# Reshaping a nanobody's interface with a KaiB domain

The target is a bacterial KaiB domain-containing protein: MENVESYEPVQALASNDHWEFKLYVAGHTDRSIKAFENLKKVCEEYLREQYNIEVIDLLENPQIAKQDQIIALPTLVRKLPTPFKKIIGDLSNKEKILVGLEIHKVYTNQGGDQL

The starting binder is a nanobody (VHH): QVQLQESGGGLVQAGGSLRLSCTTSGFTSRFGTMSWFRQAPGEEREFVGAIELITGSTDYADSVKGRFTISRDNAKNTFYLQMNSLKTEDTAVYYCARSKVFGRPRPPDVWGQGTQVTVSS

This is the structural model for those sequences.
Amino acid sequence: MENVESYEPVQALASNDHWEFKLYVAGHTDRSIKAFENLKKVCEEYLREQYNIEVIDLLENPQIAKQDQIIALPTLVRKLPTPFKKIIGDLSNKEKILVGLEIHKVYTNQGGDQL
Amino acid sequence: QVQLQESGGGLVQAGGSLRLSCTTSGFTSRFGTMSWFRQAPGEEREFVGAIELITGSTDYADSVKGRFTISRDNAKNTFYLQMNSLKTEDTAVYYCARSKVFGRPRPPDVWGQGTQVTVSS
């Protein structure tokens, strides 16, 4: 519990530009690899190492599909910033990703769009 | 269960080379990152380098860039750390580790037991 206070948003860290993604896939397919590479490219270009991506392979943990309500693959879920956003597909359309995840939303150094 | 076993550690003279191996078993996920860490006595565990399992892309700590190389042999389920131009400050227990997370932070979820590397002057 004490470690939670070191993670609590302090006002100096209120910039909160850390992004968390889960990418749900079914095995090592061309479509799954494409989705991962497309997500990684966007994250490296726009989020400047302020992100992480957890890849969840539903062939290894099939019960997670029901628990997390994943009905199609690949599926991307943005966990941070809140609220959660979900995109289905191989993420081949960069503009759709940026709009859907609100990555290229108007962030003029004010942080005006709270997530 | 996923298991990682390091081997290849030992005593080596400064300026020398050593290759560590990390044999994996029970891997069921084909996504993730395999990393090498090291820990000198009395110090925190330090990131050395990593390889992404999907792409084969590598990255290294600044302290080892140009001297250490990570590679893999998928047929043998083995990852290697080739260490060249060794220095006495490279003396540590070396660990291999697996993470399901890419980016930062990328905390490991499985660790090996470690292998000692000692670099003498």

The structures and binding effects described here, however plausible, are computed and have not been measured. Numbering is sequential along each chain, with no antibody scheme.

The nanobody lays CDR3 along a target β-strand, where its K100, F102 and R104 pair backbone to backbone with target V55, I53 and Y51, respectively. The F102 ring rests against target F36, K40 and Y51. From CDR1, F31 meets target V25, S32 and V55, R30 lies against target H28, and T28 hydrogen-bonds to target E60. In CDR2, E52 forms a salt bridge with target K40, and I54 touches target H28 and I33.

This design is the first template, meaning the best design so far, from which each variant is made.

## 1. F31Y+V101T

Predicted binding after F31Y+V101T is about the same. The tyrosine keeps the contacts with target V25 and V55, trades S32 for F36, and hydrogen-bonds to the target G27 backbone. T101 still touches target E54 but leaves N52. The pose shifts without net benefit, and the template stays.

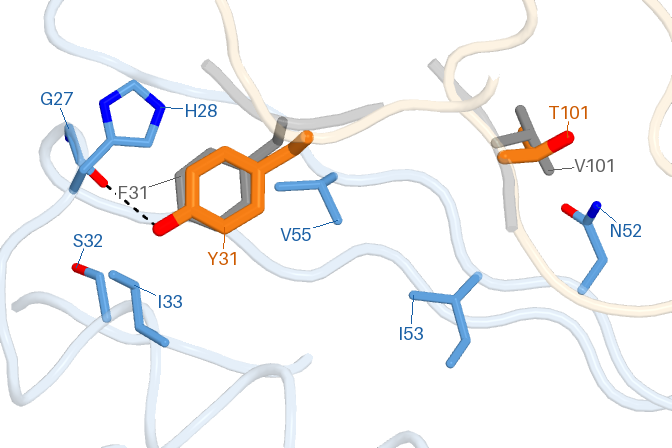
F31Y+V101T, with old side chains in gray, new ones in orange, and target residues including G27, N52 and V55 in blue. Here and below, any dashes link polar atoms that lie close in one sampled model; the text follows the consensus of the predictions, so the two can differ.

## 2. V101T

As for V101T alone, the binder is predicted to bind about as well as before. Threonine, branched like valine, lies against the same target N52 and E54. The pose shifts and the binder's F102 backbone gains a hydrogen bond to target N52, but valine remains in the template.

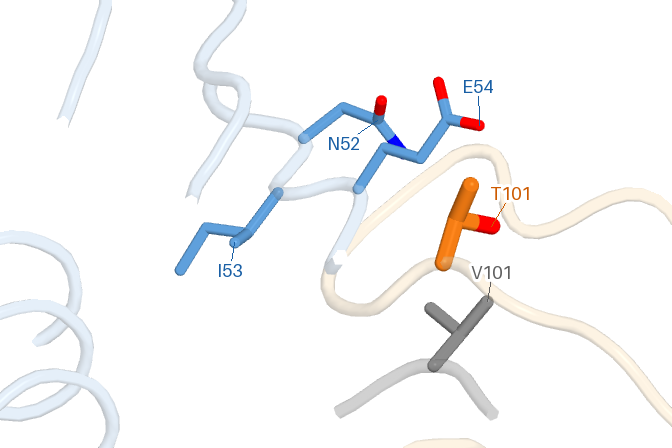
V101T beside target N52, I53 and E54.

## 3. S57E

It seems that S57E, placed in the template, is inconsequential for predicted binding. This CDR2 serine only grazes target K40, whereas glutamate forms a salt bridge with it. That lysine already has binder E52 as a partner, so a second acid may add little. The change is not kept.

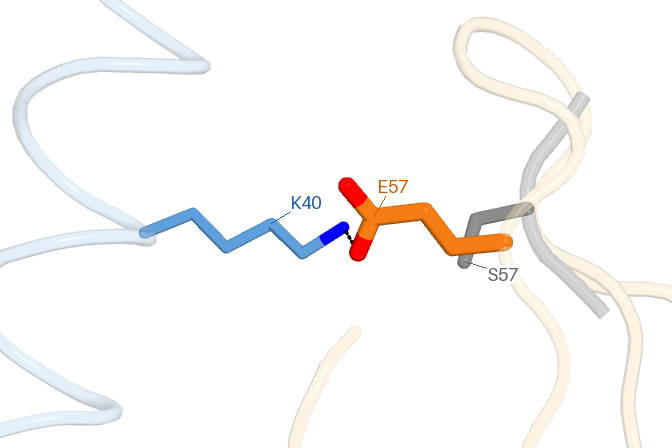
S57E beside target K40.

## 4. S29Y

In this binder, S29Y does not appreciably alter predicted binding. The CDR1 serine hardly reaches target E60. Tyrosine lies against that glutamate, bonds to it through its own backbone, and hydrogen-bonds to the target V55 backbone. These bonds may merely replace ones to water, and serine stays.

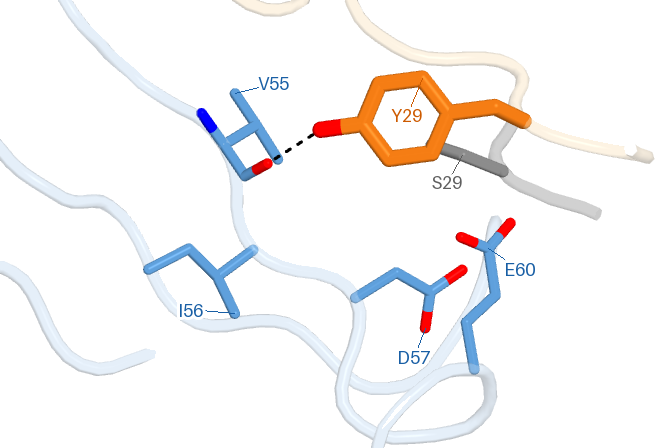
S29Y with target V55, I56, D57 and E60.

## 5. S29T+G103L

Binding after S29T+G103L is predicted to be weaker. In the template, S29 brushes target E60, and G103 in CDR3 brushes target Y51 and N52. The variant cannot be placed reliably, so its contacts are unknown. Losing glycine may disturb the loop's fit along the strand, though the two changes cannot be separated. Neither is kept.

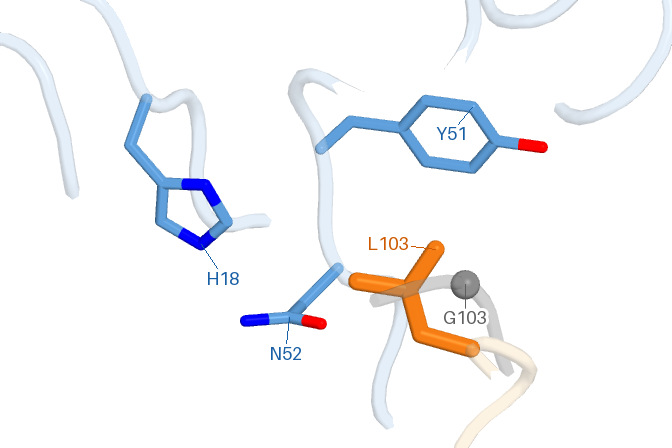
G103L near target H18, Y51 and N52.

## 6. E52W+G103L+P105T

With E52W+G103L+P105T, the binder ends up binding worse in the prediction, and the template stands. No dependable pose emerges. Tryptophan cannot reproduce the salt bridge to target K40, and CDR3 loses both its glycine and the proline that touches target H18. G103L is again a suspect, but again has company.

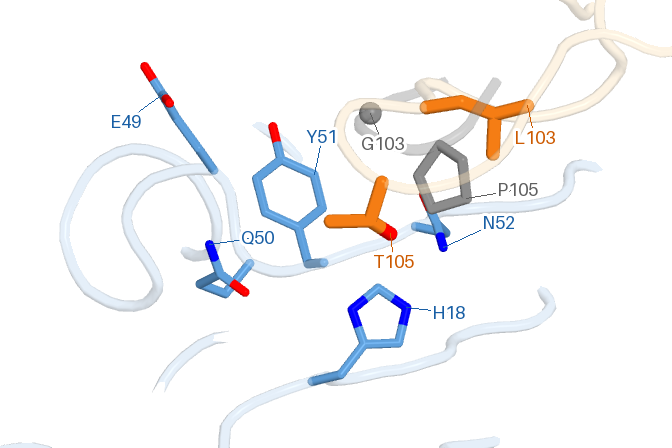
G103L+P105T with target H18, E49, Q50, Y51 and N52.

## 7. K100R+P105N

It seems that K100R+P105N strongly favors predicted binding, and this variant becomes the template. Arginine preserves the lysine's backbone pairing with target V55 and adds a salt bridge to target E54, plausibly helped by its longer reach and broad guanidinium group. N105 gives up proline's contact with target H18 and makes a backbone hydrogen bond to target N52.

Elsewhere, binder S29 now contacts and hydrogen-bonds to target D57, and binder R98 forms a salt bridge with target E60. This acidic stretch thus looks better matched, although neither change can be credited alone.

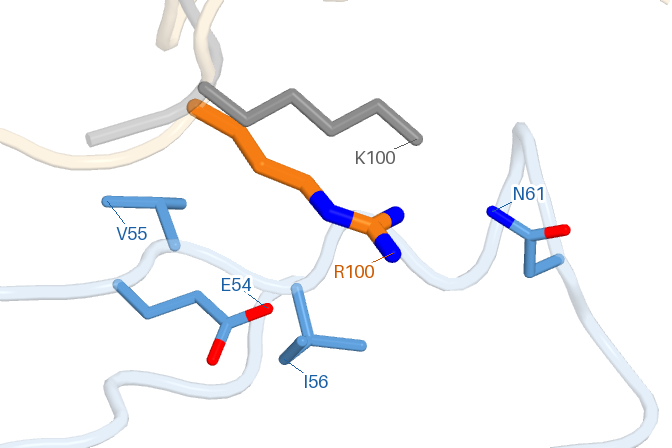
K100R with target E54, V55, I56 and N61.

## 8. I54L

In this binder, I54L leaves predicted binding essentially unchanged. Isoleucine now rests on target F36, and leucine touches both F36 and I33, while the binder's S29 backbone gains a hydrogen bond to target E60. Either aliphatic shape appears to suit this helix face, and isoleucine stays.

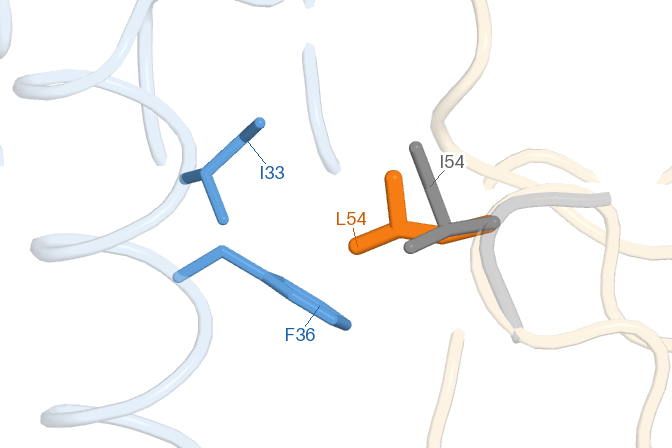
I54L beside target I33 and F36, with the old binder superposed on the new pose.

## 9. R100Y+F102M+G103L

Predicted binding after R100Y+F102M+G103L is far weaker, so the template is retained. The variant has no trustworthy pose. It removes the charge that pairs with target E54, the ring that covers target F36 and V55, and the neighboring glycine. Any of these losses could unsettle CDR3.

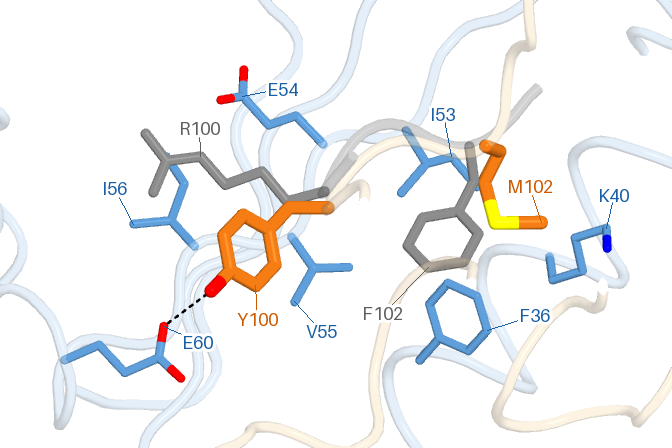
R100Y+F102M among target residues including F36, K40, E54 and V55.

## 10. R30L

As for R30L, the binder is predicted to bind better, and leucine enters the template. Both side chains lie against target H28, so the contacts alone do not explain the gain. Perhaps leucine covers the histidine ring without the cost of confining a long, charged side chain.

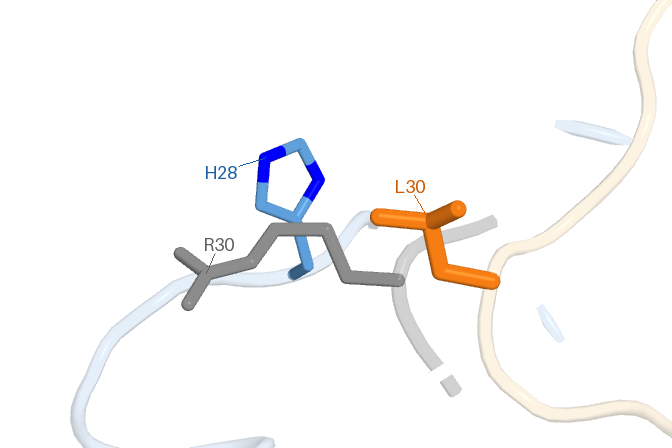
R30L beside target H28.

## 11. L30D

Placed in the template, L30D seems to make little difference to predicted binding. Aspartate stays against target H28 and adds a hydrogen bond to it, while binder F31 loses its contact with that histidine. The effects may cancel. Leucine stays, though position 30 evidently need not be hydrophobic.

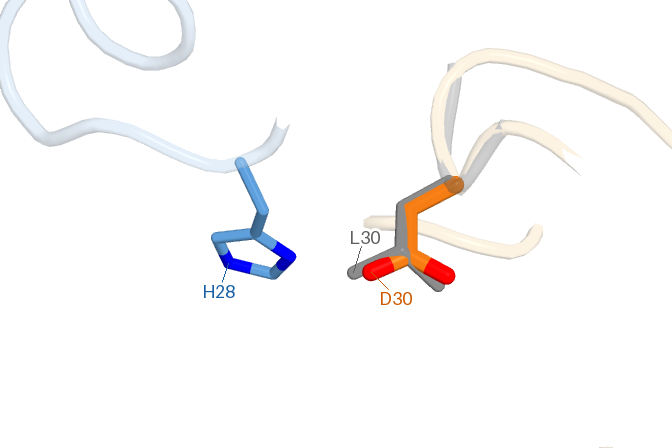
L30D beside target H28.

## 12. R106G

In this binder, R106G reduces predicted binding and is not kept. Neither residue makes a lasting contact with the target, but the neighboring binder N105 loses its backbone hydrogen bond to target N52. The effect is probably indirect, with glycine loosening this part of CDR3.

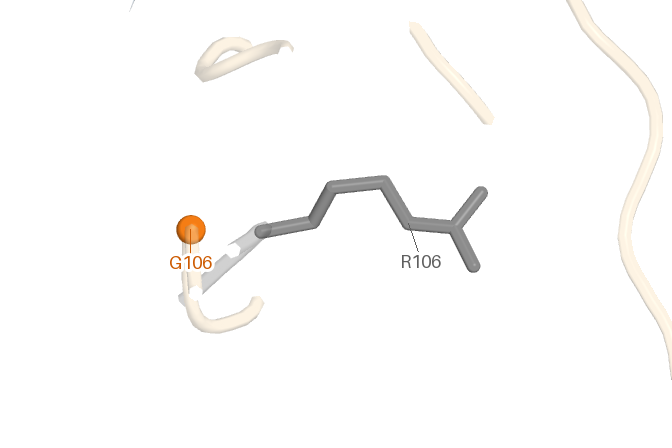
R106G, with no target residue near enough to be drawn.

## 13. F27R+S29E

Binding after F27R+S29E is predicted to be much weaker, and the template stands. F27 in CDR1 rests against target L59 and E60, contacts that arginine exchanges for a salt bridge to target D57. E29 loses serine's hydrogen bond to that aspartate and brings negative charge close to target E60. The bridge from binder R100 to target E54 also disappears. Repulsion and lost contacts together seem to outweigh the new ion pair.

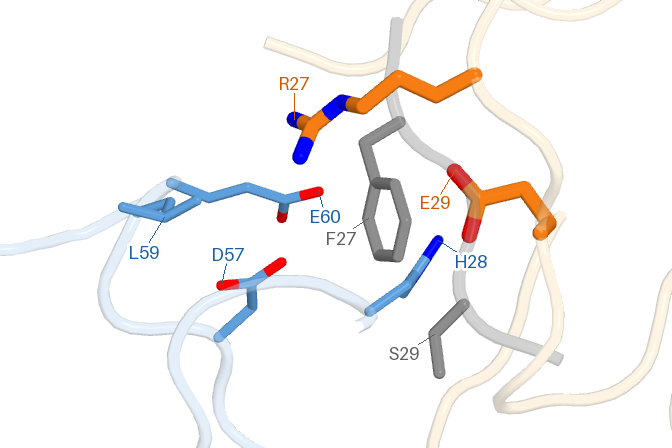
F27R+S29E with target H28, D57, L59 and E60, the old binder superposed on the new pose.

## 14. F102Y

With F102Y, the binder ends up with better predicted binding, and the change is carried forward. Tyrosine keeps the ring against target F36 and V55 and the backbone paired with target I53, and it also reaches target K40. A ring with a polar tip plausibly suits a hydrophobic patch bordered by lysine, though no hydrogen bond from the hydroxyl is evident.

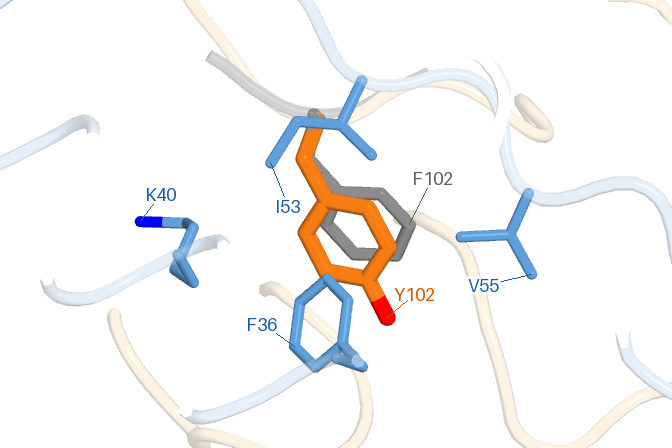
F102Y with target F36, K40, I53 and V55.

## 15. T28K+L30I+R104V

It seems that T28K+L30I+R104V is favorable to predicted binding, and it becomes the template. T28 has by now no steady contact, whereas lysine lies along target L59 and E60 and bonds to E60 through its backbone. I30 keeps target H28 and adds I33.

V104 touches target E49 as arginine did, while its backbone regains the pairing with target Y51 and bonds to N52. Valine's preference for an extended backbone may help, but the gain belongs to the changes as a group.

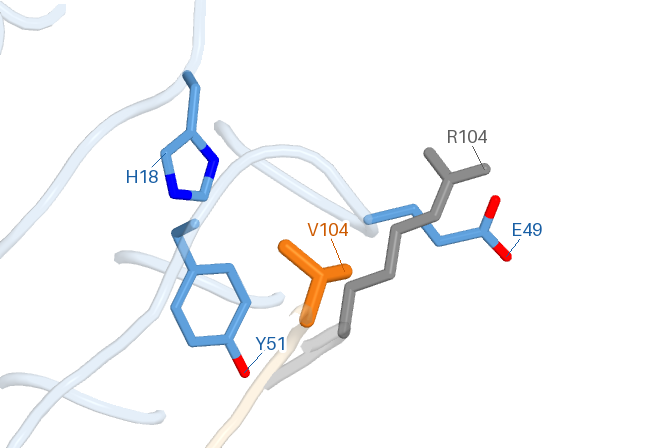
R104V with target H18, E49 and Y51.

## 16. S29N+Y102F+V104Y

In this binder, S29N+Y102F+V104Y sharply reduces predicted binding and is set aside. N29 holds target D57 but loses serine's contacts with E60, and binder K28 leaves target L59. F102 trades target K40 for contact with I53, undoing a change that helped earlier.

Y104 keeps its backbone bonds, spreads over target H18 and E49 through N52, and hydrogen-bonds to the histidine. Binder F31 and N105 gain contacts too. This broader footprint does not rescue the variant, and the contacts do not readily explain so large a drop.

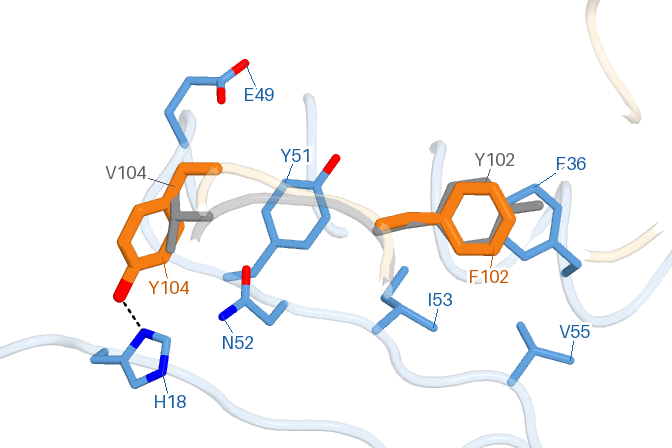
Y102F+V104Y among target residues including H18, F36, E49, Y51 and I53.

## 17. K28T+V104S

Predicted binding after K28T+V104S is far weaker, so the template stays. Threonine hydrogen-bonds to target E60 but lacks lysine's packing along L59 and E60. Serine keeps the backbone bond to target N52 while losing the E49 contact and the pairing with Y51. Both ends of the interface appear to loosen, and their shares cannot be separated.

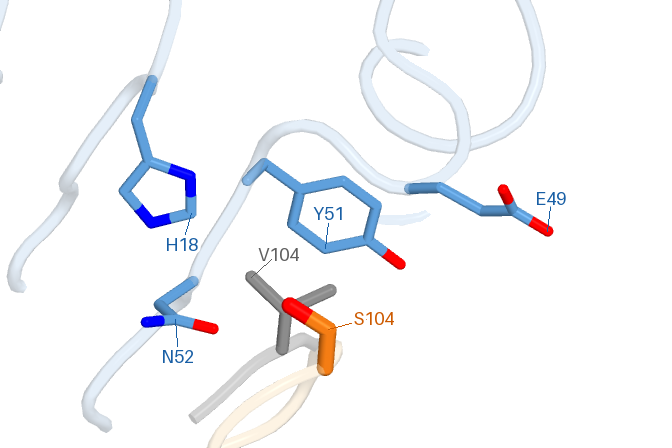
V104S with target H18, E49, Y51 and N52.

## 18. I54F+R100N+G103R

As for I54F+R100N+G103R, the binder is predicted to bind far worse, and nothing is carried forward. Without a reliable pose, only the chemistry offers clues. Asparagine cannot form the salt bridge to target E54, phenylalanine may crowd target F36, and arginine adds bulk where glycine skims target Y51 and N52.

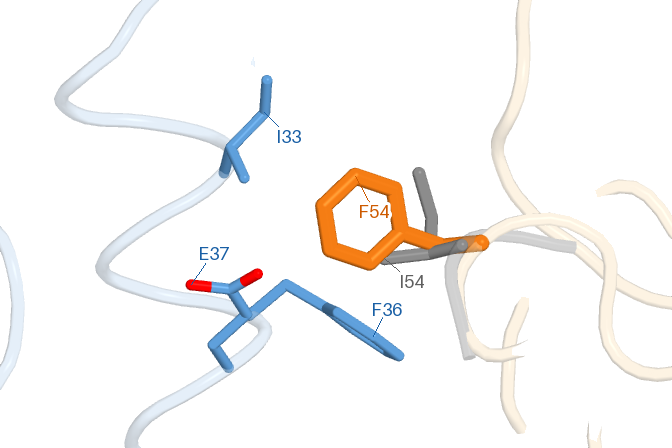
I54F near target I33, F36 and E37, with the variant superposed on the earlier design's pose.

## The final design

The best design is variant 15: QVQLQESGGGLVQAGGSLRLSCTTSGFKSIFGTMSWFRQAPGEEREFVGAIELITGSTDYADSVKGRFTISRDNAKNTFYLQMNSLKTEDTAVYYCARSRVYGVNRPPDVWGQGTQVTVSS

It carries T28K+R30I+K100R+F102Y+R104V+P105N relative to the start. Its interface is confidently modelled, and its predicted binding is far better than the starting design's.

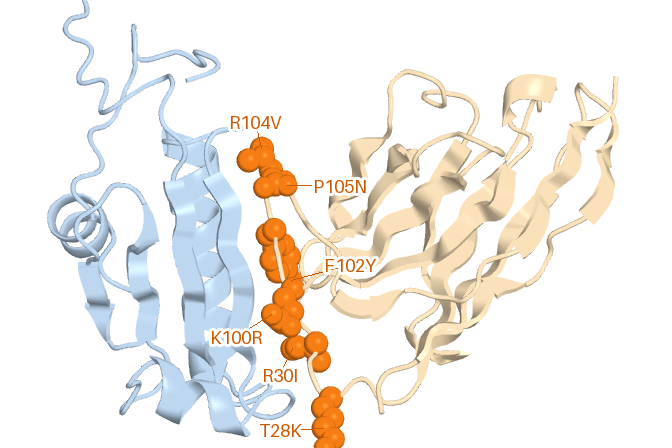
The whole final complex, with the target in pale blue, the binder in pale orange, and side chains that differ from the start as orange spheres.

## What this target wants from a binder

The predictions favor a CDR3 whose backbone pairs with target Y51, I53 and V55. Along it, the favored combination has arginine at 100 facing target E54, tyrosine at 102 against target F36, K40 and V55, valine at 104 and asparagine at 105. Position 101 accepts valine or threonine.

In CDR1, they favor K28 and a small, neutral S29 beside target D57, L59 and E60, supported by R98 from CDR3. Against target H28, leucine at 30 outperforms arginine, aspartate does about as well as leucine, and isoleucine serves in the final design. An aromatic residue at 31 covers target V25 and V55. CDR2 supplies an aliphatic residue at 54 and E52 for target K40, where a second acid brings no clear gain.

The predictions argue against glycine at binder position 106, even though it has no steady target contact. More tentatively, since these changes come only in combinations, they discourage replacing G103, removing the charge at 100, losing the F27 ring, placing an acid at 29 near target E60, and putting serine or tyrosine at 104.